The target is a bacterial carrier domain-containing protein, possibly just one domain of it, and the binder is a nanobody. The site is a stretch of loop together with the neighbouring helices.

Target sequence: MKTAEALHQAVASALRGIAPEADIDSIDPAASLREQLDLDSFDFLNVLITLQETVGVDIPEADYGRVDSLNALVAYLMAA

Starting nanobody: QVQLQESGGGLVQPGSSLRLSCAASGFDLDDGLFAWVRQAPGKGPEWVSSIYVRYDLKWYATSVKGRFSISRDNPSKTLYLQMNSLRPEDSAVYYCARADDDNTEDPYAYRGQGTQVTVSS

Computed backbone of the complex, before any changes:
């Protein structure tokens, strides 16, 4: 079953794979993930690819600008 | 028209507790991301805590984690911030805001007038 809590954990897990020392549970969910975690574009893309594989949701490139915060990403995955 | 009004601030001693309220008018609290942000004199805004009300997901800045608790009461259309073990560095004007999904660089541009919290011995 897809729940917001399960998707939050999936996103947190994917982010920890790129930024293992970051405090994911204490980031502002409305602000830019890339800025808060100092991710380059390649790292961020790999997070999205990982999520498409693990959650089974397609995120078209046209939507990449719409999933740049934790809140927006979870909301996107819930709606798919 | 949506309006947010903060209240419950005051002057307290270190170690005290306060509960801030944010009254929302013009909508129900059944969806959205809401936050408490604070601003001390001479400093920029600092995010404190958020709640995604539809799923009851909550976040806290490292500086307040374990001491502060965000909540809501849908019948009264009110958000709360319970602040325990207050410290002088918590002194600030506290604002509640609804996050703007389209503006991740300034998601809290819309907010109330704020309520002053001063923690001093």

Numbering runs sequentially along each chain, not by an antibody scheme. The starting nanobody covers target loop residues S26 to A30 and reaches the target's helices at A4, H8, L70, N71 and M78. Every structure and binding outcome here is computed, and nothing has been measured.

Each candidate is made from and compared with the reference, the best design so far, which at first is the starting nanobody. Mutations are always in the binder.

Candidate 1: L57 in CDR2 only grazes target A4 and E5. What does L57Y do?

Prediction: The modelled interaction gets stronger, and L57Y enters the reference. Tyrosine rests against target H8, although binder Y55 loses target M78 and binder W59 loses target L70. The larger ring probably reaches the helix better than leucine.

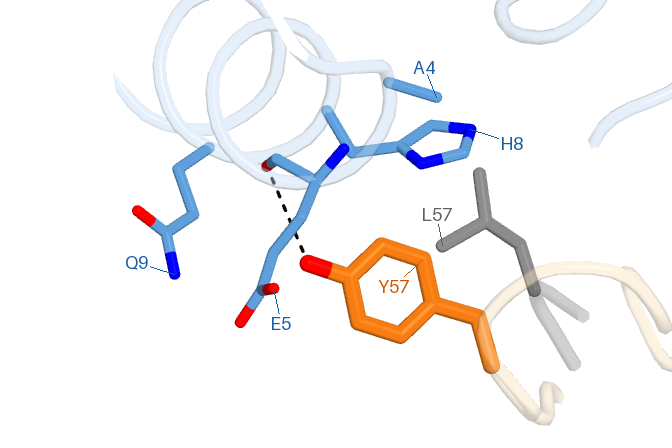
L57Y beside target A4, E5 and H8, with the old side chain gray, the new one orange and target residues blue. Dashes in these pictures mark polar contacts in a single prediction; the description keeps to bonds found in a majority of the models.

Candidate 2: Binder Y57 touches target H8, W59 touches target H8, D25 and P29, and P107 in CDR3 meets target A30. How does Y57K + W59I + P107Y fare?

Prediction: The set is predicted to diminish binding greatly and is dropped. K57 forms salt bridges with target E5 and D25, and Y107 adds target A31. However, I59 misses target H8, and binder Y60 loses its backbone hydrogen bond to target S26. Removing the CDR2 rings may outweigh the gains, though no mutation is isolated.

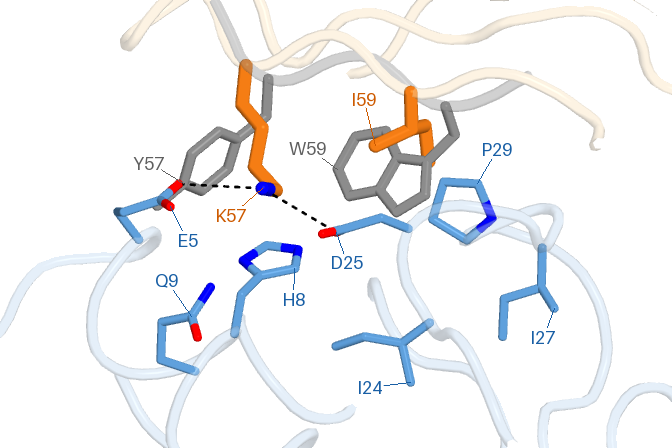
W59I and Y57K near target E5, H8, D25 and P29.

Candidate 3: E105 in CDR3 has no lasting contact with the target. What follows from E105F?

Prediction: Modelled binding is essentially unchanged, and the reference stays. Phenylalanine finds no stable partner either, which probably explains the tolerance.

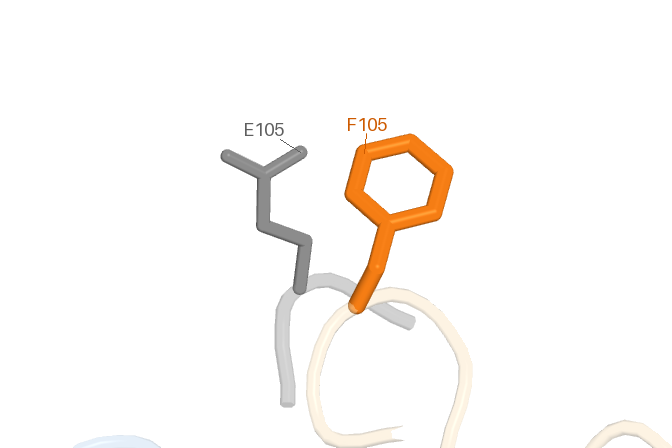
E105F, with no target residue near enough to draw.

Candidate 4: W59 in CDR2 lies against target H8, D25 and P29. What happens with W59Y?

Prediction: This mutation is predicted to boost binding and is carried forward. Tyrosine keeps those contacts and adds a hydrogen bond to target H8, while binder Y55 regains target M78. A ring tipped with a hydroxyl seems to suit this partly polar surface.

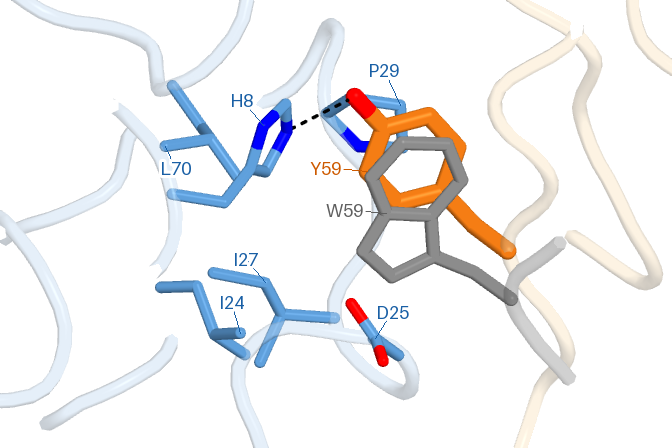
W59Y among target H8, D25 and P29.

Candidate 5: Binder Y59 now hydrogen-bonds to target H8 and also touches target D25 and P29. What is the effect of Y59L?

Prediction: The modelled interaction gets weaker, so tyrosine stays. Leucine still meets target H8 and P29 but cannot make the hydrogen bond. It also loses target D25, as do binder Y57 and the Y60 backbone, suggesting that Y59 helps seat its neighbours.

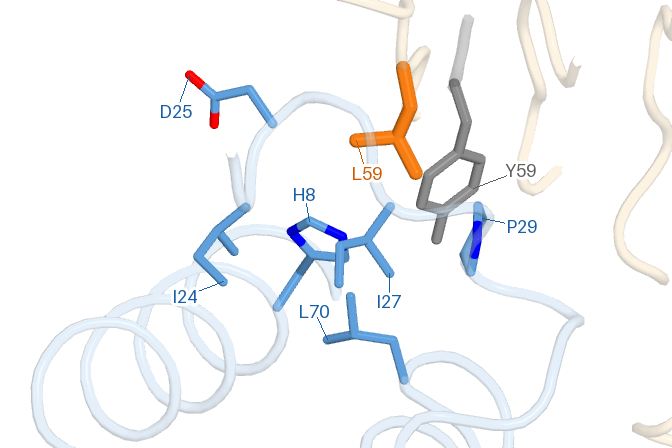
Y59L beside target H8, D25 and P29.

Candidate 6: S50 in CDR2 sits against target P29. How does S50K compare?

Prediction: Expected binding falls sharply, and the mutation is discarded. The nanobody can no longer be placed reliably on the target, so there are no contacts to interpret. A long, charged side chain plausibly has no room beside the proline.

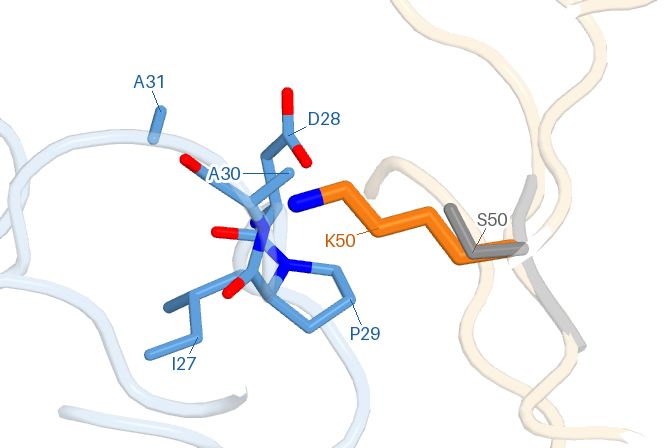
S50K laid onto the earlier design's pose, near target D28, P29 and A30.

Candidate 7: Binder R54 in CDR2 and E105 lack stable contacts, while D101 in CDR3 hydrogen-bonds to target N71. What comes of R54Y + D101I + E105F?

Prediction: The combination is predicted to diminish binding and is not kept. I101 lies against target N71 and A72, binder T104 gains a hydrogen bond to target D68, and Y54 and F105 stay unengaged. Binder Y55 trades target M78 for target E5. That shift may be costly, but the contacts do not settle the cause.

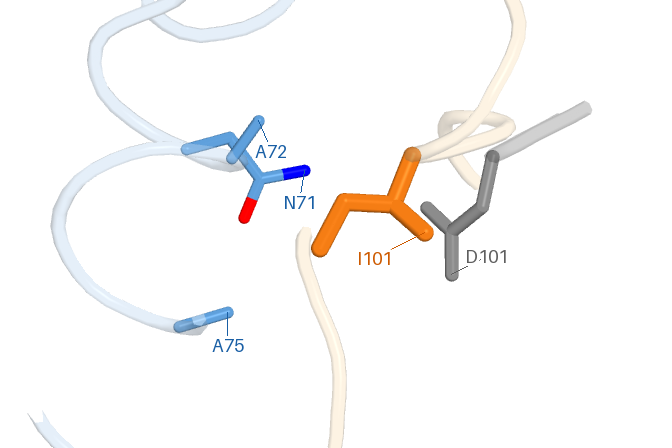
D101I near target N71, A72 and A75.

Candidate 8: Y52 in CDR2 skims target N71, V74 and A75, binder D101 hydrogen-bonds to target N71, and E105 has no steady partner. What comes of Y52L + D101I + E105F?

Prediction: The modelled interaction gets much stronger, and all three mutations join the reference. I101 again meets target N71 and A72, and binder T104 again bonds to target D68. L52 lightly contacts target N71 and V74, and F105 brushes target E35. The contrast with candidate 7 comes from having Y52L, avoiding R54Y, or both. A smaller residue 52 may let the surfaces settle together, but it is not tested alone.

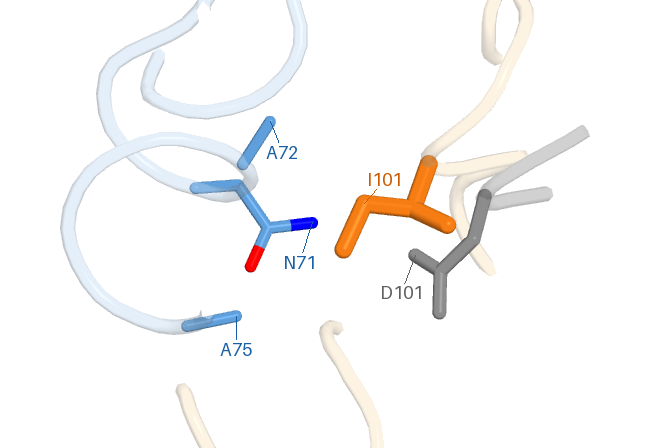
D101I alongside target N71, A72 and A75.

Candidate 9: Y55 in CDR2 leans on target A4 and M78. What does Y55R change?

Prediction: A large loss of binding is predicted, so Y55 remains. Arginine keeps target A4 but loses target M78. This nonpolar patch probably suits an aromatic ring better than a charged group.

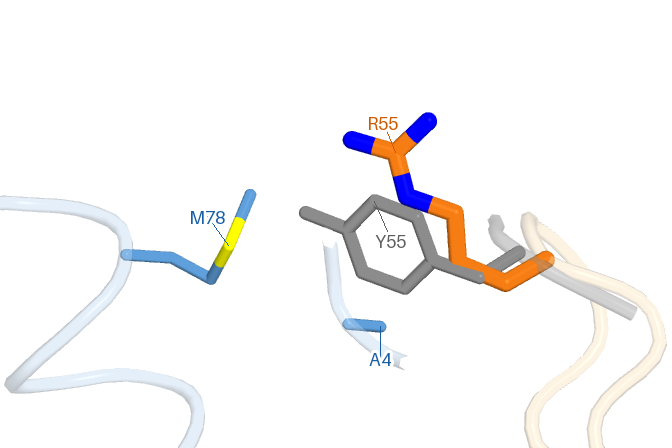
Y55R next to target A4 and M78.

Candidate 10: Binder S50 touches target P29, and I101 touches target N71 and A72. T104 in CDR3 contacts target S32, D68 and S69, hydrogen-bonding to the aspartate. How does S50T + I101V + T104V fare?

Prediction: Computed binding holds about level, and the reference is retained. T50 keeps target P29, while V101 only grazes target N71. V104 meets target A31, S32 and D68, replacing the bond to the aspartate with a backbone hydrogen bond to the serine. Binder K65 loses its hydrogen bond to target S26, and binder Y108 loses target A30. Gains and losses may cancel.

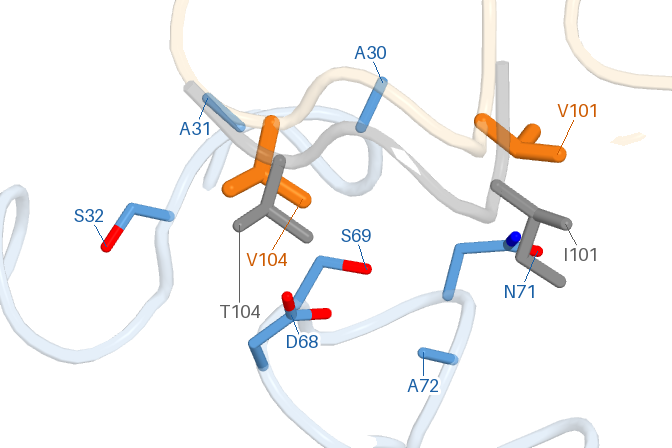
T104V and I101V near target S32, D68, N71 and A72.

Candidate 11: Binder Y57 by now contacts target A4, E5, H8 and D25, with a hydrogen bond to the last. What happens on reverting it with Y57L?

Prediction: The modelled interaction gets far weaker, and the reversion is rejected. Leucine reaches only target A4 and H8, although binder Y59 gains target L70. Tyrosine's reach and hydroxyl probably let it link the target's helix and loop.

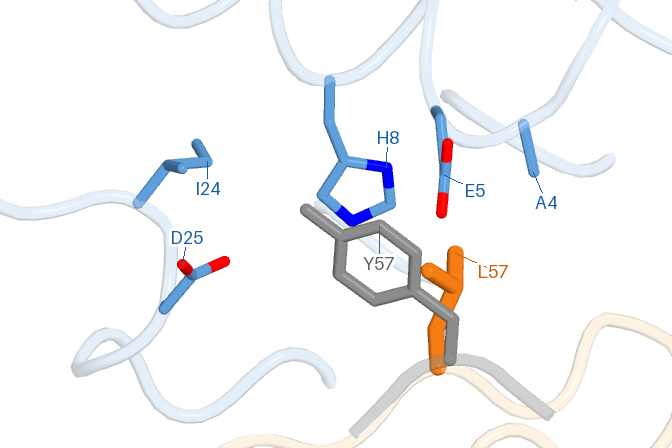
Y57L beside target A4, E5, H8 and D25.

Candidate 12: Binder Y59 sits against target H8, D25 and P29, hydrogen-bonding to the histidine. What does the reversion Y59W do?

Prediction: It is predicted to diminish binding greatly, so Y59 stays. Tryptophan adds target L70 but lacks the hydrogen bond. Binder Y55 loses target M78, and binder Y57 loses target A4 and its bond to target D25. The bulkier ring appears to unsettle its CDR2 neighbours.

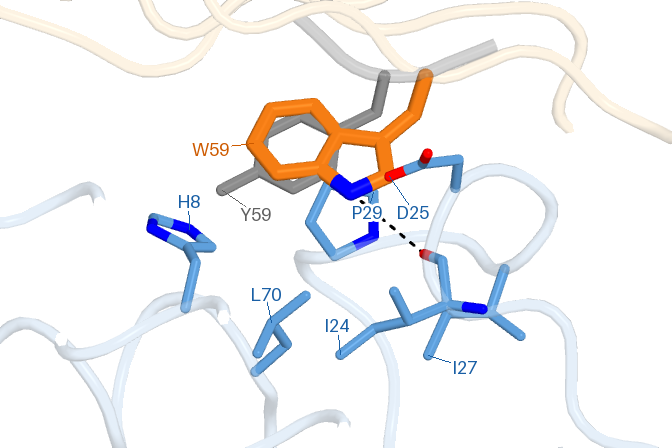
Y59W among target H8, D25, P29 and L70.

Candidate 13: Binder F105 makes only glancing contact with target E35. What is the effect of F105R?

Prediction: Little changes in the modelled interaction, and F105 is kept. Despite its opposite charge, arginine forms no lasting contact with target E35 or anything else, consistent with a position at the edge of the interface.

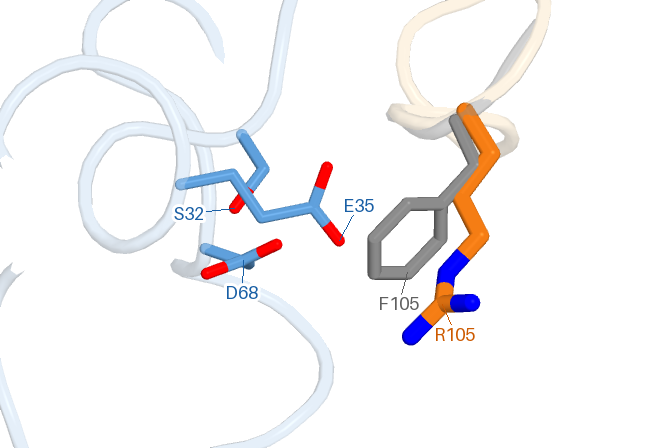
F105R near target S32, E35 and D68.

Candidate 14: Binder Y59 still bonds to target H8 and touches target D25 and P29. How does Y59L fare in the present reference?

Prediction: Modelled binding is much weaker, and leucine is again set aside. Position 59 loses the hydrogen bond and target D25. Binder L33 also lets go of target P29 and A30, and binder W47 of target S26. New contacts, including a hydrogen bond from binder Y57 to target H8, do not compensate. Y59 probably helps hold the nanobody against the loop.

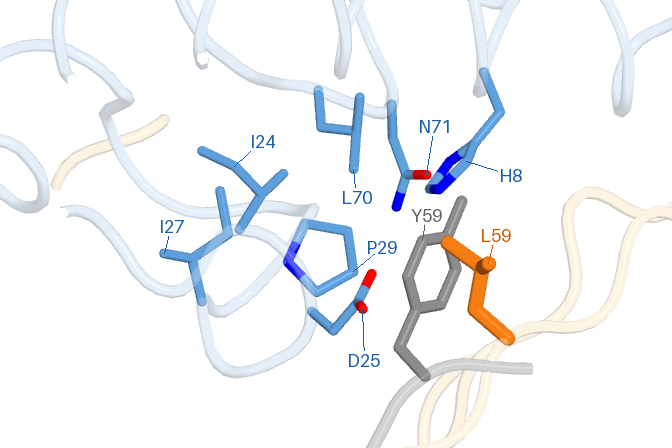
Y59L with target H8, D25, P29 and L70.

Candidate 15: Binder F105 just brushes target E35. What follows from F105H?

Prediction: Expected binding stays about the same, so the reference stands. Histidine rests against target E35 and hydrogen-bonds to it. At the rim, such a bond may merely replace one with water.

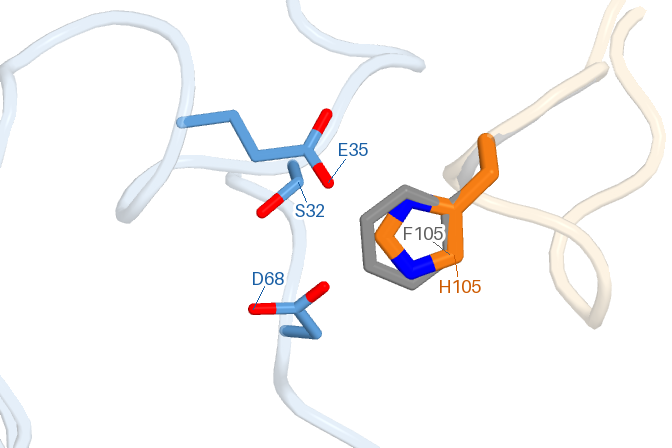
F105H near target S32, E35 and D68.

Candidate 16: Binder S50 touches target P29, Y59 bonds to target H8, and T104 bonds to target D68. What does S50R + Y59L + T104H do?

Prediction: Together they are predicted to diminish binding severely, and none is kept. No dependable arrangement of the complex emerges. Y59L is unfavorable alone and S50R resembles S50K, so both are plausible causes, while the effect of T104H is unknown.

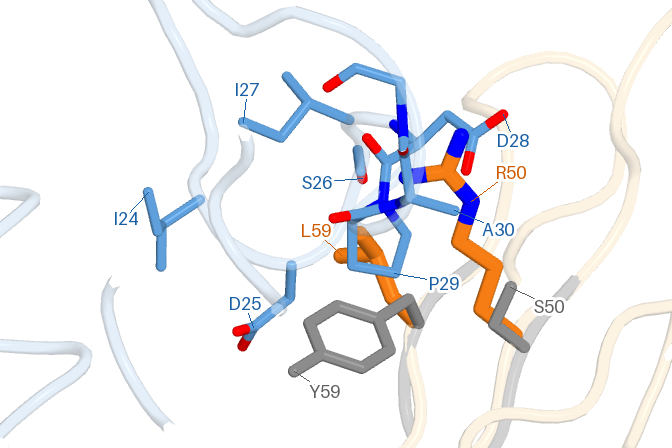
Y59L and S50R laid onto the earlier design's pose, beside target I24 to A31.

Candidate 17: L33 in CDR1 nestles against target P29, A30 and N71. How does L33H compare?

Prediction: The modelled interaction gets far weaker, and leucine remains. Histidine keeps those contacts and even hydrogen-bonds to target N71, but binder Y57 loses target A4 and binder T104 loses its bond to target D68. A polar ring may fit poorly against proline and alanine, shifting the wider interface.

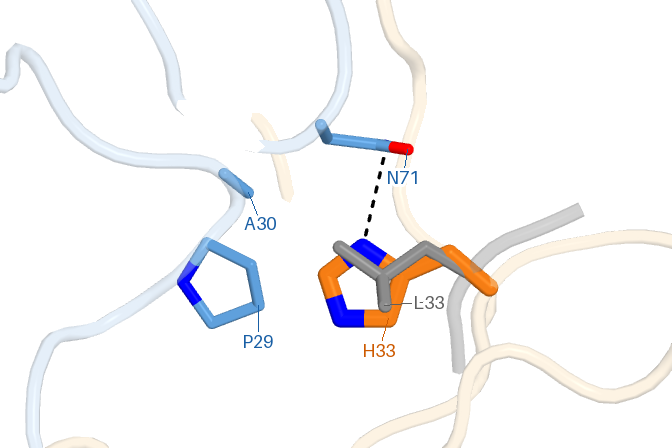
L33H beside target P29, A30 and N71.

Candidate 18: Binder Y57 spans target A4, E5 and H8 and hydrogen-bonds to target D25. What happens with Y57N?

Prediction: Computed binding drops steeply, and Y57 stays. Asparagine scarcely reaches target H8 and loses the rest, while binder Y59 picks up target L70. Polarity without tyrosine's length and ring appears insufficient.

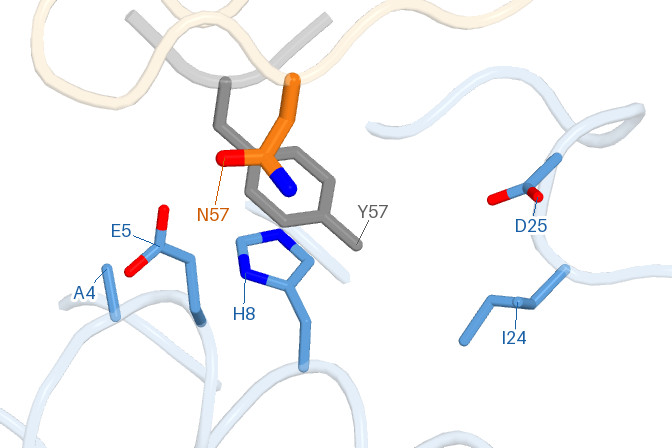
Y57N near target A4, E5, H8 and D25.

The best design overall is candidate 8, which carries Y52L + L57Y + W59Y + D101I + E105F and is predicted to bind much more strongly than the starting nanobody.

Final sequence: QVQLQESGGGLVQPGSSLRLSCAASGFDLDDGLFAWVRQAPGKGPEWVSSILVRYDYKYYATSVKGRFSISRDNPSKTLYLQMNSLRPEDSAVYYCARADIDNTFDPYAYRGQGTQVTVSS

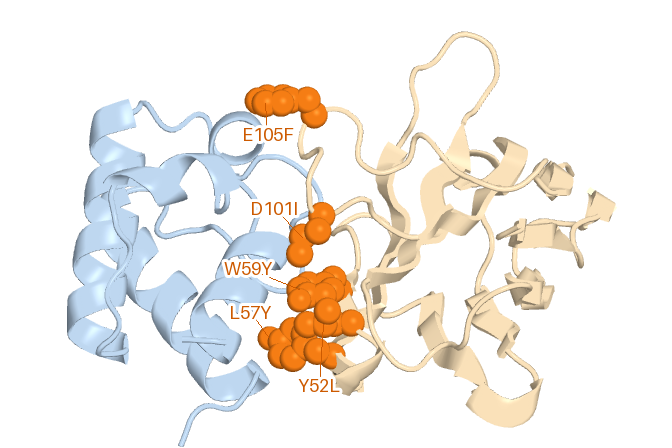
The whole final complex, with the target pale blue, the binder pale orange and side chains that differ from the start as orange spheres.

For this target, the predictions favor tyrosines at binder positions 55, 57 and 59. Y55 covers target A4 and M78, Y57 lies along the first helix and hydrogen-bonds to target D25, and Y59 rests on target P29 while bonding to target H8. Beside that proline, they favor nonpolar leucine at binder position 33 and a small residue at 50. Binder W47, Y60, K65 and Y108 also hold the target loop, though none is varied here.

Leucine at binder position 52 and isoleucine at 101, facing the helix around target N71, are favored as part of a combination, with their separate shares unresolved. Position 105 tolerates varied side chains, and valine at 104 is tolerated alongside other conservative changes.

The predictions argue against long, positively charged residues at binder position 50, histidine at 33, arginine at 55, shorter side chains at 57, and leucine or tryptophan at 59. They also suggest that a new hydrogen bond or salt bridge is worth little if it comes at the cost of the surrounding fit.